Designing a minibinder against a DUF4440 domain-containing protein from Ditylenchus destructor

Target sequence: MPLSQTEIDSLINDFIEKFDQGMAKHDAKALAELYHPHATFVTTGVKCDYGREAILKALKLFLESVPPLFKMHPELNVEAGNGEYLITRGYYTWKDATKRPYEIIFKKGSDGKYLAYHDEMGV

Starting binder sequence: NEYDDAEILFGKSFEDEETGDVYLARILRLESGKLAMRLINIEVDGEPKDKLSDSAKKQLEKVIEEAAEDLKDEVSEEEFEKVYEEFKKEYGLN

Modelled complex:
């Protein structure tokens, strides 16, 4: 059965809520647990971090460098691959009102939970 | 499990504006030390089953060009071009 739009939005909003809370609490470990073991975290045009260990290190550095008022704002949420993936696109803000684009592709795990599989954040 | 132990050096998603298909392109360093290029069709969770549209081919070429620039200090031009030539044959790129 395909997911309804309401179900898609709910799953993605749950991720966003956890991500925003993790950022606000400076909890890089909680943030890293939202990513698939084979995930990529891309700062567009700067670097690609692969896997939870590298992503944890990148998140720790991000949190130390700038005190965040981080907030994600989704603009498009879709299902792909008959529920194997979810995709969210939108913008985030973190230190000023500048809207920076993001795209996250989630992959469904064997337990039915979605983890971030490819996270691309514009600067 | 050649991809499970690989290091991903570059990743970029793109959407084919003609078809709406979403692809994830990755460049990997395999456990063997060999460089590889992979294209994942998000709709199928694997490699594309049909020929890529002309639009997707153009977008993919731009993505690989971006990867070459991003990896220029990590991968030799000779190694990158060798792997890219094999990738071109697989996906019908010029």
């Amino acid at each position: 059965m395909p997911l309804s739009q309401t179900e898609i939005d709910s799953l993605i909003n749950d991720f966003i809520e956890k991500f925003d809370q993790g950022m606000a609490k400076h909890d890089a470990k909680a943030l890293a647990e939202l990513y698939h073991p084979h995930a990529t975290f891309v700062t567009t045009g700067v670097k690609c971090d692969y896997g939870r260990e590298a992503i944890l290190k990148a998140l720790k550095l991000f949190l130390e460098s700038v005190p965040p008022l981080f907030k994600m704002h989704p603009e498009l949420n879709v299902e792909a691959g008959n529920g194997e993936y979810l995709i969210t696109r939108g913008y985030y803000t973190w230190k000023d009102a500048t809207k920076r684009p993001y795209e996250i592709i989630f992959k469904k795990g064997s337990d039915g939970k979605y983890l971030a599989y490819h996270d691309e954040m514009g600067v | 499990n050649e991809y499970d132990d690989a290091e991903i050096l570059f990743g970029k998603s793109f959407e084919d504006e003609e078809t709406g298909d979403v692809y994830l392109a990755r460049i990997l360093r395999l456990e063997s030390g060999k460089l590889a290029m992979r294209l994942i069709n998000i709709e199928v969770d694997g490699e594309p089953k049909d020929k890529l549209s002309d639009s997707a081919k153009k977008q993919l070429e731009k993505v690989i060009e971006e990867a070459a620039e991003d990896l220029k200090d990590e991968v030799s031009e000779e190694e990158f071009e060798k792997v890219y030539e094999e990738f071109k044959k697989e996906y019908g790129l010029n």

All structures and binding effects described here come from computational prediction, not from laboratory measurement.

1. The first mutant changes the binder's L to F at position 24 and D to Y at position 45. L24, in the second strand, packs against target Y117 and H118. D45, in a loop, forms a salt bridge with target K107, hydrogen-bonds to Y85 and rests against both Y85 and the like-charged E84. Predicted affinity is far lower than for the starting design, which remains the incumbent, the best design so far. The mutant cannot be placed reliably on the target. Added bulk or the lost negative charge could be responsible, but the two mutations cannot be separated.

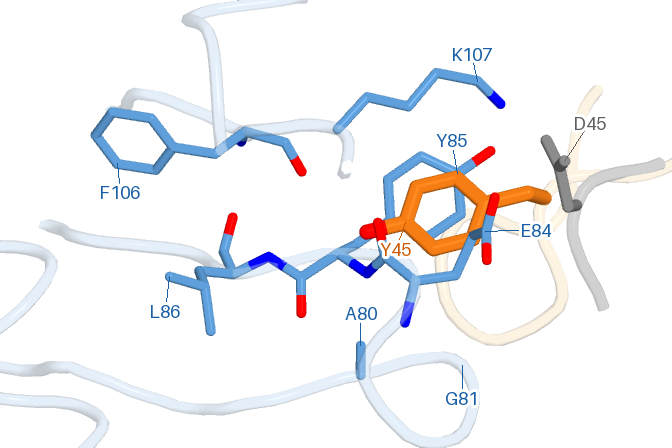
D to Y at position 45, overlaid on the earlier pose near target E84, Y85 and K107, with the old side chain gray, the new one orange and target residues blue. Dashes in these pictures mark polar contacts in a single prediction; some don't hold up in repeat predictions, and the text doesn't count them.

2. Next comes V to Y at position 22, where the binder's second strand touches target I87. The mutation appears detrimental to predicted binding and is dropped. Y22 keeps the I87 contact and adds packing and hydrogen bonds with target R89 and E103. Elsewhere, binder R26 loses its hydrogen bond to the target's H38 backbone, and binder E43 leaves target A80. The large ring may gain its local contacts at the expense of the wider fit.

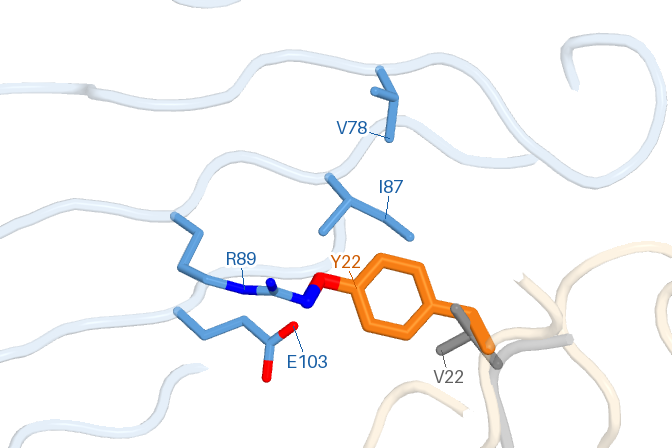
V to Y at position 22, with target I87, R89 and E103.

3. The same valine on target I87 now changes from V to E at position 22. Weaker binding is computed, so valine stays. E22 still touches I87 and forms a salt bridge with target R89, but it also approaches the negatively charged target E103, which may cancel the benefit. Together, the two substitutions suggest that a compact, nonpolar side chain suits I87 better than a longer one with a polar tip.

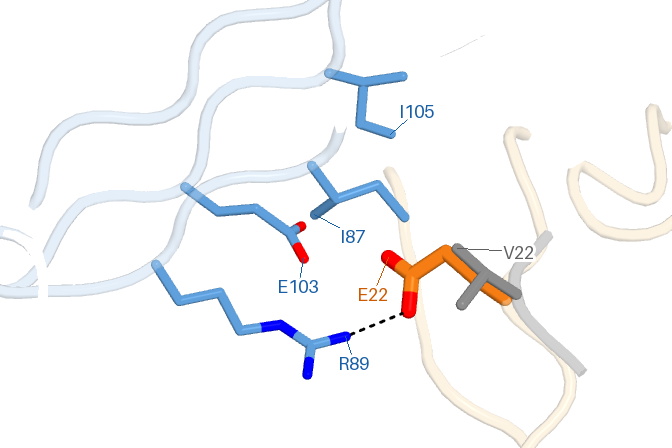
E replacing V at position 22, beside target I87, R89 and E103.

4. The binder's first helix takes D to E at position 70, where the aspartate only grazes target G45. Predicted affinity is higher than the incumbent's, and the mutation is carried forward. E70 reaches target G45, V46 and K47, but too lightly to explain much. Glutamate generally suits a helix better than aspartate does, which may contribute.

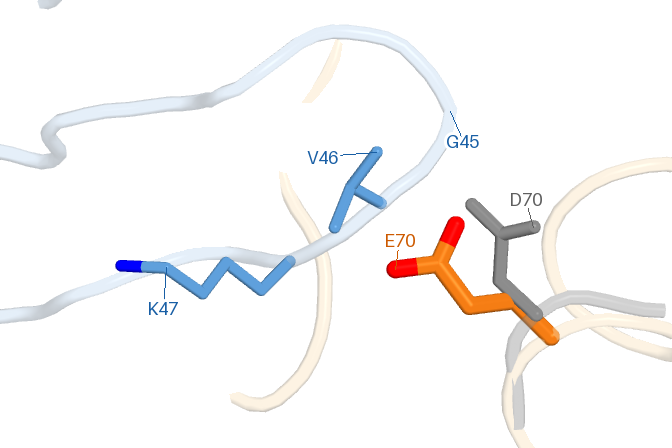
D to E at position 70, near target G45, V46 and K47.

5. This mutant combines D to Y at position 4 with L to F at position 9. Binder D4, in a loop, lies against target H38, while L9, in the first strand, just brushes target C48. The pair appears highly detrimental to predicted binding and is discarded. No dependable binding pose emerges. Either ring might crowd the interface or disturb the binder's fold.

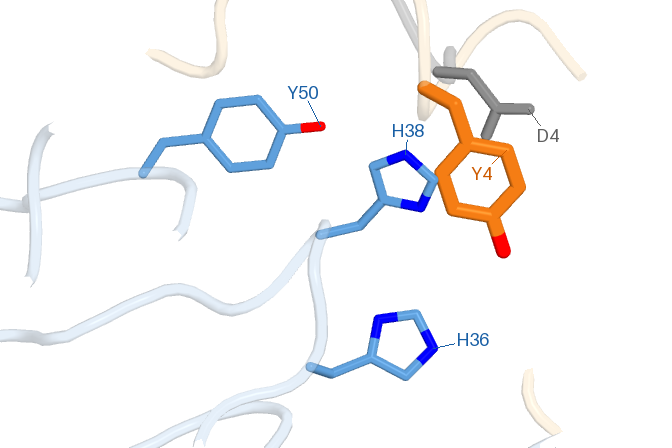
D to Y at position 4, overlaid on the earlier pose near target H36, H38 and Y50.

6. The first strand receives I to V at position 8 and G to A at position 11. Binder I8 packs against target T40 and Y50, and G11 skims target V42, C48 and H118. Tighter binding is computed, and both mutations enter the incumbent. V8 keeps the old contacts and adds C48, while A11 settles on T40. Binder R26 gives up its hydrogen bonds to T40 and the target's Y117 backbone. Small nonpolar groups may fit this patch more snugly, though neither mutation is tested alone.

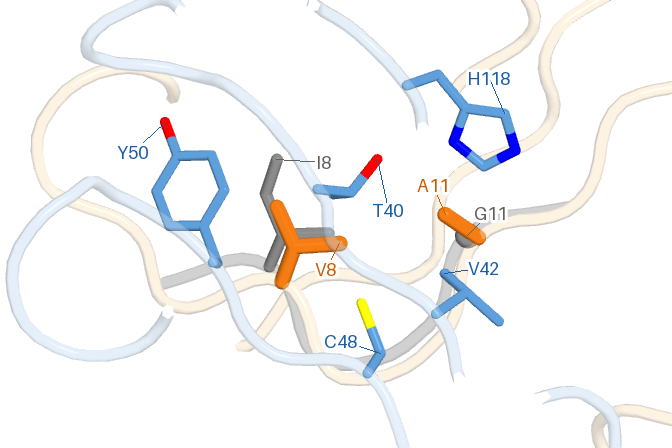
I to V at position 8 and G to A at position 11, with target T40, V42, C48, Y50 and H118.

7. We return to the helix with E to A at position 70. In the incumbent, this glutamate rests on target G45. Predicted affinity is similar, and E70 is retained. Alanine makes no lasting contact with the target, so the glutamate's contact seems dispensable. Both residues favor helices more than aspartate does, which fits the idea that the earlier gain comes from within the binder.

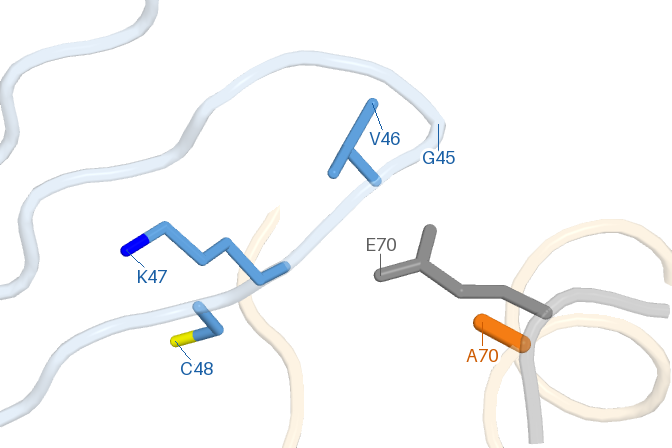
E to A at position 70, near target G45, V46 and K47.

8. The next mutation is R to F at position 26, in the second strand, where arginine hydrogen-bonds to the backbone of target H38. It appears inconsequential for predicted binding and is not kept. F26 only brushes target T40, while binder L24 gains packing against target I105. That nonpolar contact may offset the lost hydrogen bond.

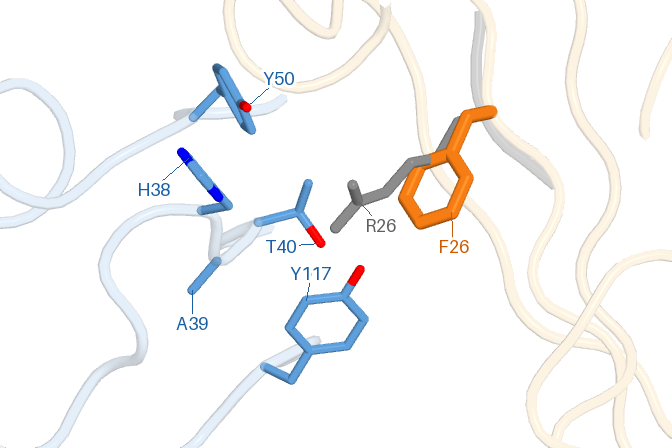
R to F at position 26, with target H38, T40 and Y117.

9. This mutant pairs V to Q at position 8 with R to Q at position 26. Binder V8 sits on target T40, C48 and Y50, and R26 bonds to the target's H38 backbone. Much weaker binding is computed, and the incumbent stands. Q8 hydrogen-bonds to T40 and the H38 backbone, and Q26 to target Y117. The binder shifts, however, parting its D4 from H38 and breaking the salt bridge between its D45 and target K107. Losing the nonpolar packing at position 8 is a plausible cause, although Q26 may share the blame.

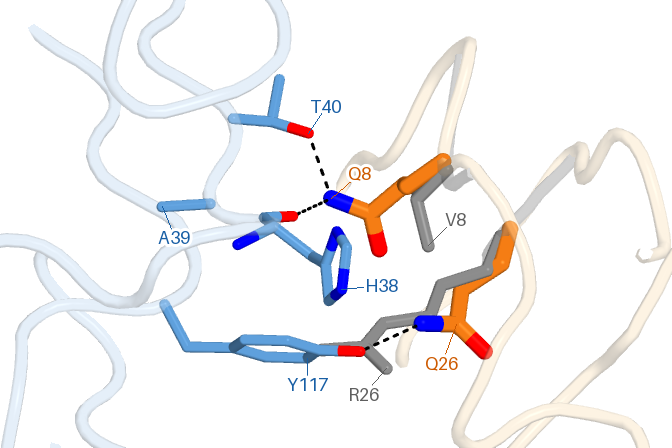
V to Q at position 8 and R to Q at position 26, with the old binder overlaid on the new pose near target H38, T40 and Y117.

10. Two loop residues change: I to L at position 42 and D to E at position 45. Binder I42 packs against target Y85 and I105, while D45 engages target Y85 and K107. Predicted affinity is far lower than the incumbent's, so the mutant is set aside. L42 preserves the packing and adds a backbone hydrogen bond with target G81, but E45 has no stable contact. This suggests that position 45 needs the right length as well as the right charge.

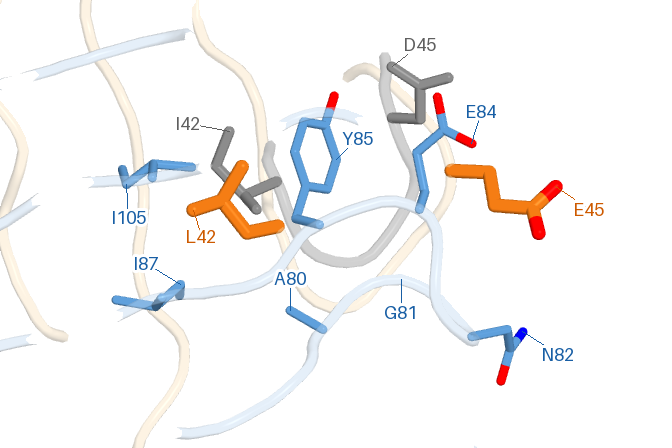
I to L at position 42 and D to E at position 45, with target G81, E84, Y85 and I105.

11. Here the mutations are E to Q at position 15 and I to F at position 42. Binder E15, in the first strand, forms a salt bridge with target R89, and I42 lies on target Y85 and I105. The pair appears to make little difference to predicted binding and is not adopted. Q15 holds R89 through a hydrogen bond, while F42 keeps the packing and also reaches target Y117. The binder's loop gains backbone hydrogen bonds to target G81 and N82, but its L24 leaves Y117 and its D45 loses the hydrogen bond to Y85. Gains and losses may roughly balance.

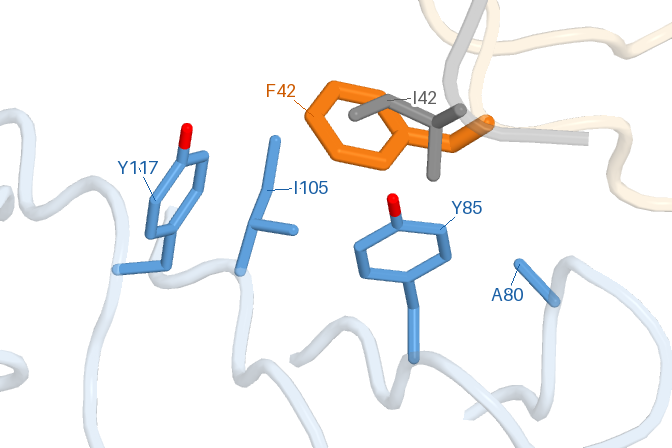
I to F at position 42, with target Y85, I105 and Y117.

12. The first strand now takes A to V at position 11 and E to G at position 15. Binder A11 touches target T40, and E15 pairs with target R89. Far weaker binding is computed, and neither mutation is kept. The prediction settles on no trustworthy pose. Valine may be too large for its site, while glycine removes the salt bridge and could loosen the strand; either might account for the result.

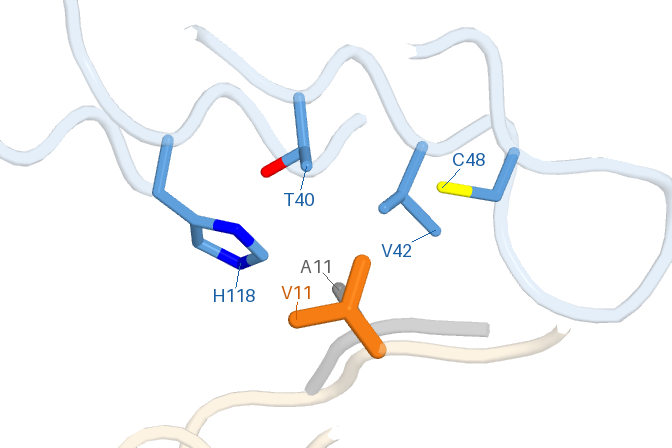
A to V at position 11, near target T40, V42, C48 and H118.

13. This mutant carries K to R at position 12 and I to L at position 42. Binder K12, in the first strand, forms a salt bridge with target E120, and I42 contacts target Y85 and I105. Predicted affinity is higher, making this the new incumbent. Both new residues keep the same partners, and binder E70 now rests against target V46. A subtly better fit is possible, but the contacts do not show which mutation helps. Leucine's acceptability here does strengthen the suspicion that E45 causes the loss in mutant 10.

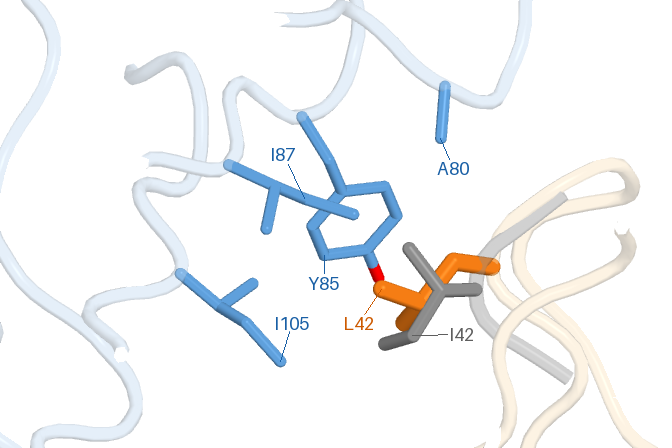
I to L at position 42, with target Y85, I87 and I105.

14. Next, E to Q at position 15 accompanies N to S at position 41. Binder E15 has its salt bridge with target R89, whereas N41, in the third strand, makes no regular target contact. The pair appears neutral for predicted binding, leaving the incumbent in place. Q15 again hydrogen-bonds to R89, and S41 stays clear of the target. Binder D45 loses its hydrogen bond to target Y85 but also its closeness to the like-charged E84. As in mutant 11, a neutral polar partner seems sufficient for R89.

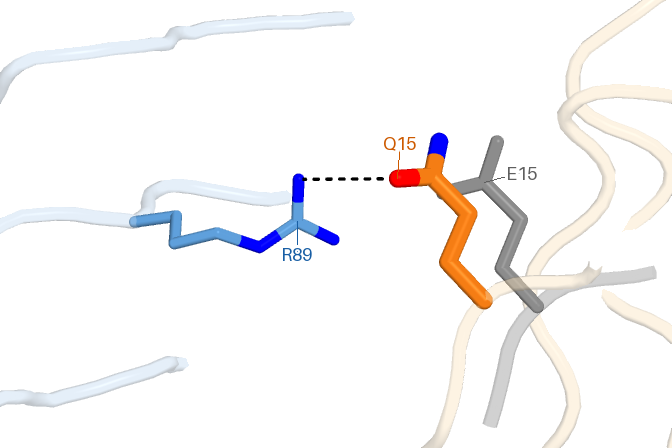
E to Q at position 15, opposite target R89.

15. A binder loop takes P to V at position 48, where proline has no persistent contact with the target. Computed binding is essentially unaltered, and proline stays. Valine also remains off the interface, so the loop probably does not depend on proline's rigidity.

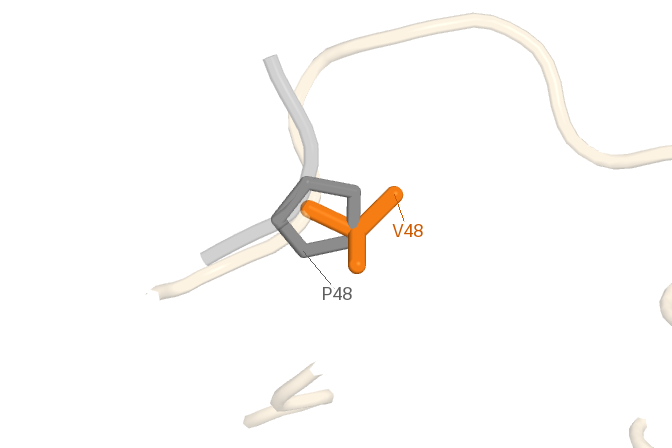
P to V at position 48, with no target residue close enough to draw.

16. This mutant joins R to F at position 26 with L to M at position 42. In the current incumbent, R26 hydrogen-bonds to the target's H38 backbone and to Y117, against which it also packs. Binder L42 lies on target Y85 and I105. Predicted affinity is lower, and the mutant is dropped. F26 only grazes target T40, while M42 keeps the packing, adds target I87 and forms a backbone hydrogen bond with target G81. The pose moves, and binder E43 and D45 lose their hydrogen bonds to G81 and Y85, respectively. Methionine may be displacing the loop, but F26, though harmless in mutant 8, now removes different contacts and cannot be cleared.

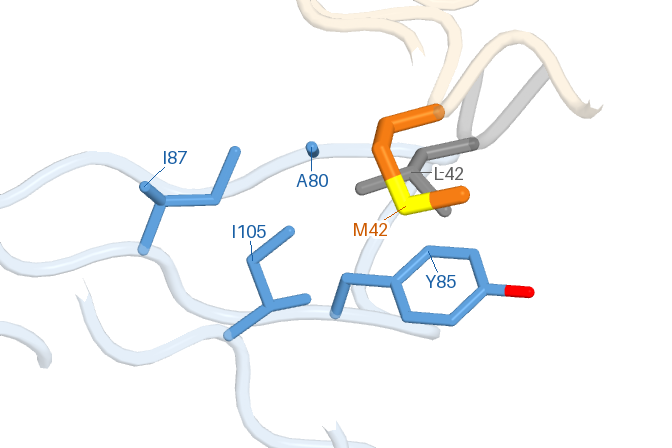
L to M at position 42, with target Y85, I87 and I105.

17. The binder's second helix takes Y to F at position 91, a residue with no sustained target contact. The mutation appears inconsequential for predicted binding, so tyrosine remains. F91 likewise stays off the target, and the missing hydroxyl presumably matters little to the fold.

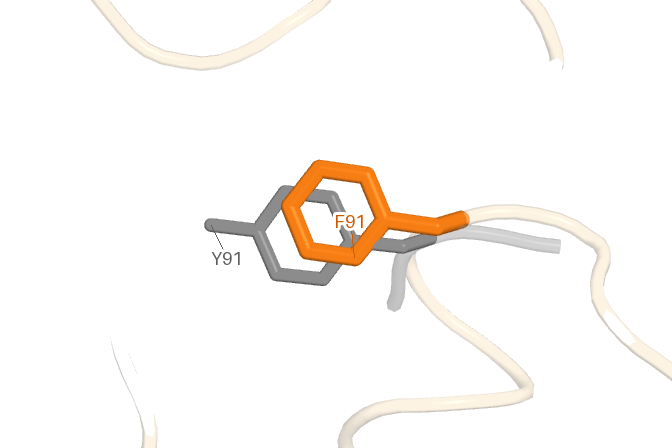
Y to F at position 91, with no target residue within drawing range.

18. This mutant changes R to Y at position 26, where the binder's arginine bonds to the target's H38 backbone and both bonds to and packs against Y117. Tighter binding is computed, and the mutation is kept. Y26 only lightly touches target T40 and Y117, while binder L24 gains contact with target I105. Phenylalanine produces that same L24 contact in mutant 8 without a gain, so the contacts do not fully explain tyrosine's advantage.

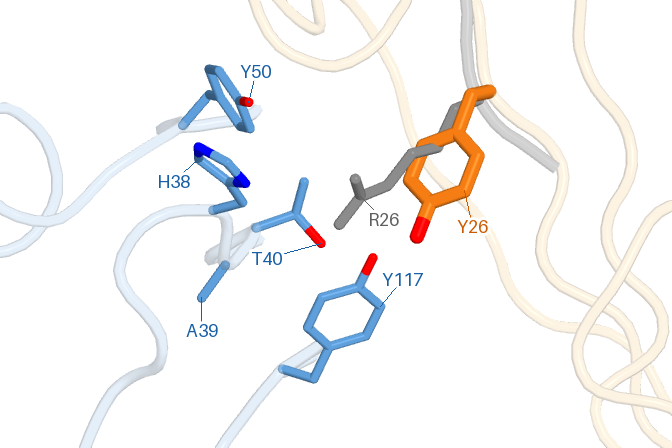
R to Y at position 26, with target H38, T40 and Y117.

Mutant 18 is the best design overall, with a confidently modelled interface and far better predicted binding than the start. It carries I to V at position 8, G to A at position 11, K to R at position 12, R to Y at position 26, I to L at position 42 and D to E at position 70.

Final binder sequence: NEYDDAEVLFARSFEDEETGDVYLAYILRLESGKLAMRLINLEVDGEPKDKLSDSAKKQLEKVIEEAAEELKDEVSEEEFEKVYEEFKKEYGLN

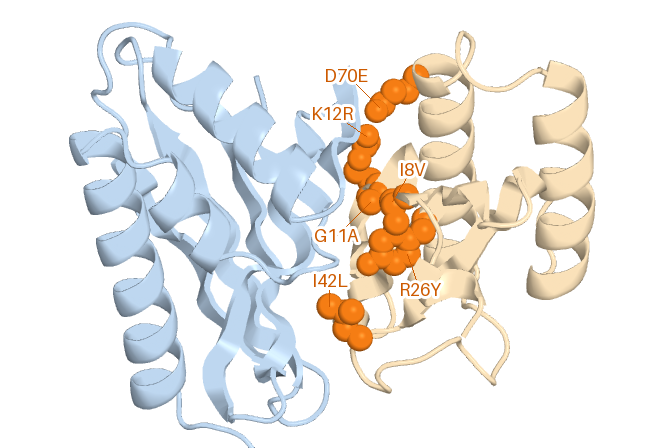
The whole final complex, with the target pale blue, the binder pale orange and side chains that differ from the start as orange spheres.

For this target, the predictions favor modestly sized nonpolar side chains laid across its strands: binder V8 on target T40 and Y50, A11 on T40, V22 on I87, L24 on I105, Y117 and H118, and L42 on Y85 and I105. Tyrosine is favored at binder position 26 despite little direct contact, and a helix-forming residue seems to suit position 70.

Polar contacts complete the modelled interface. Binder R12 pairs with target E120, and binder S13, never varied, hydrogen-bonds to target E103 and E120. Position 15 can meet target R89 with either glutamate or glutamine. In the loop, binder E43 bonds to the target's G81 backbone, and the short acidic D45 engages target K107 and Y85.

The predictions argue against tyrosine or glutamate at position 22. With less certainty, because these mutations come only in pairs, they also discourage replacing D45, making position 8 polar, placing glycine at 15 or methionine at 42, and adding bulk at 4, 9, 11 or 24. They favor preserving the overall fit, since new hydrogen bonds or salt bridges alone do not ensure tighter predicted binding.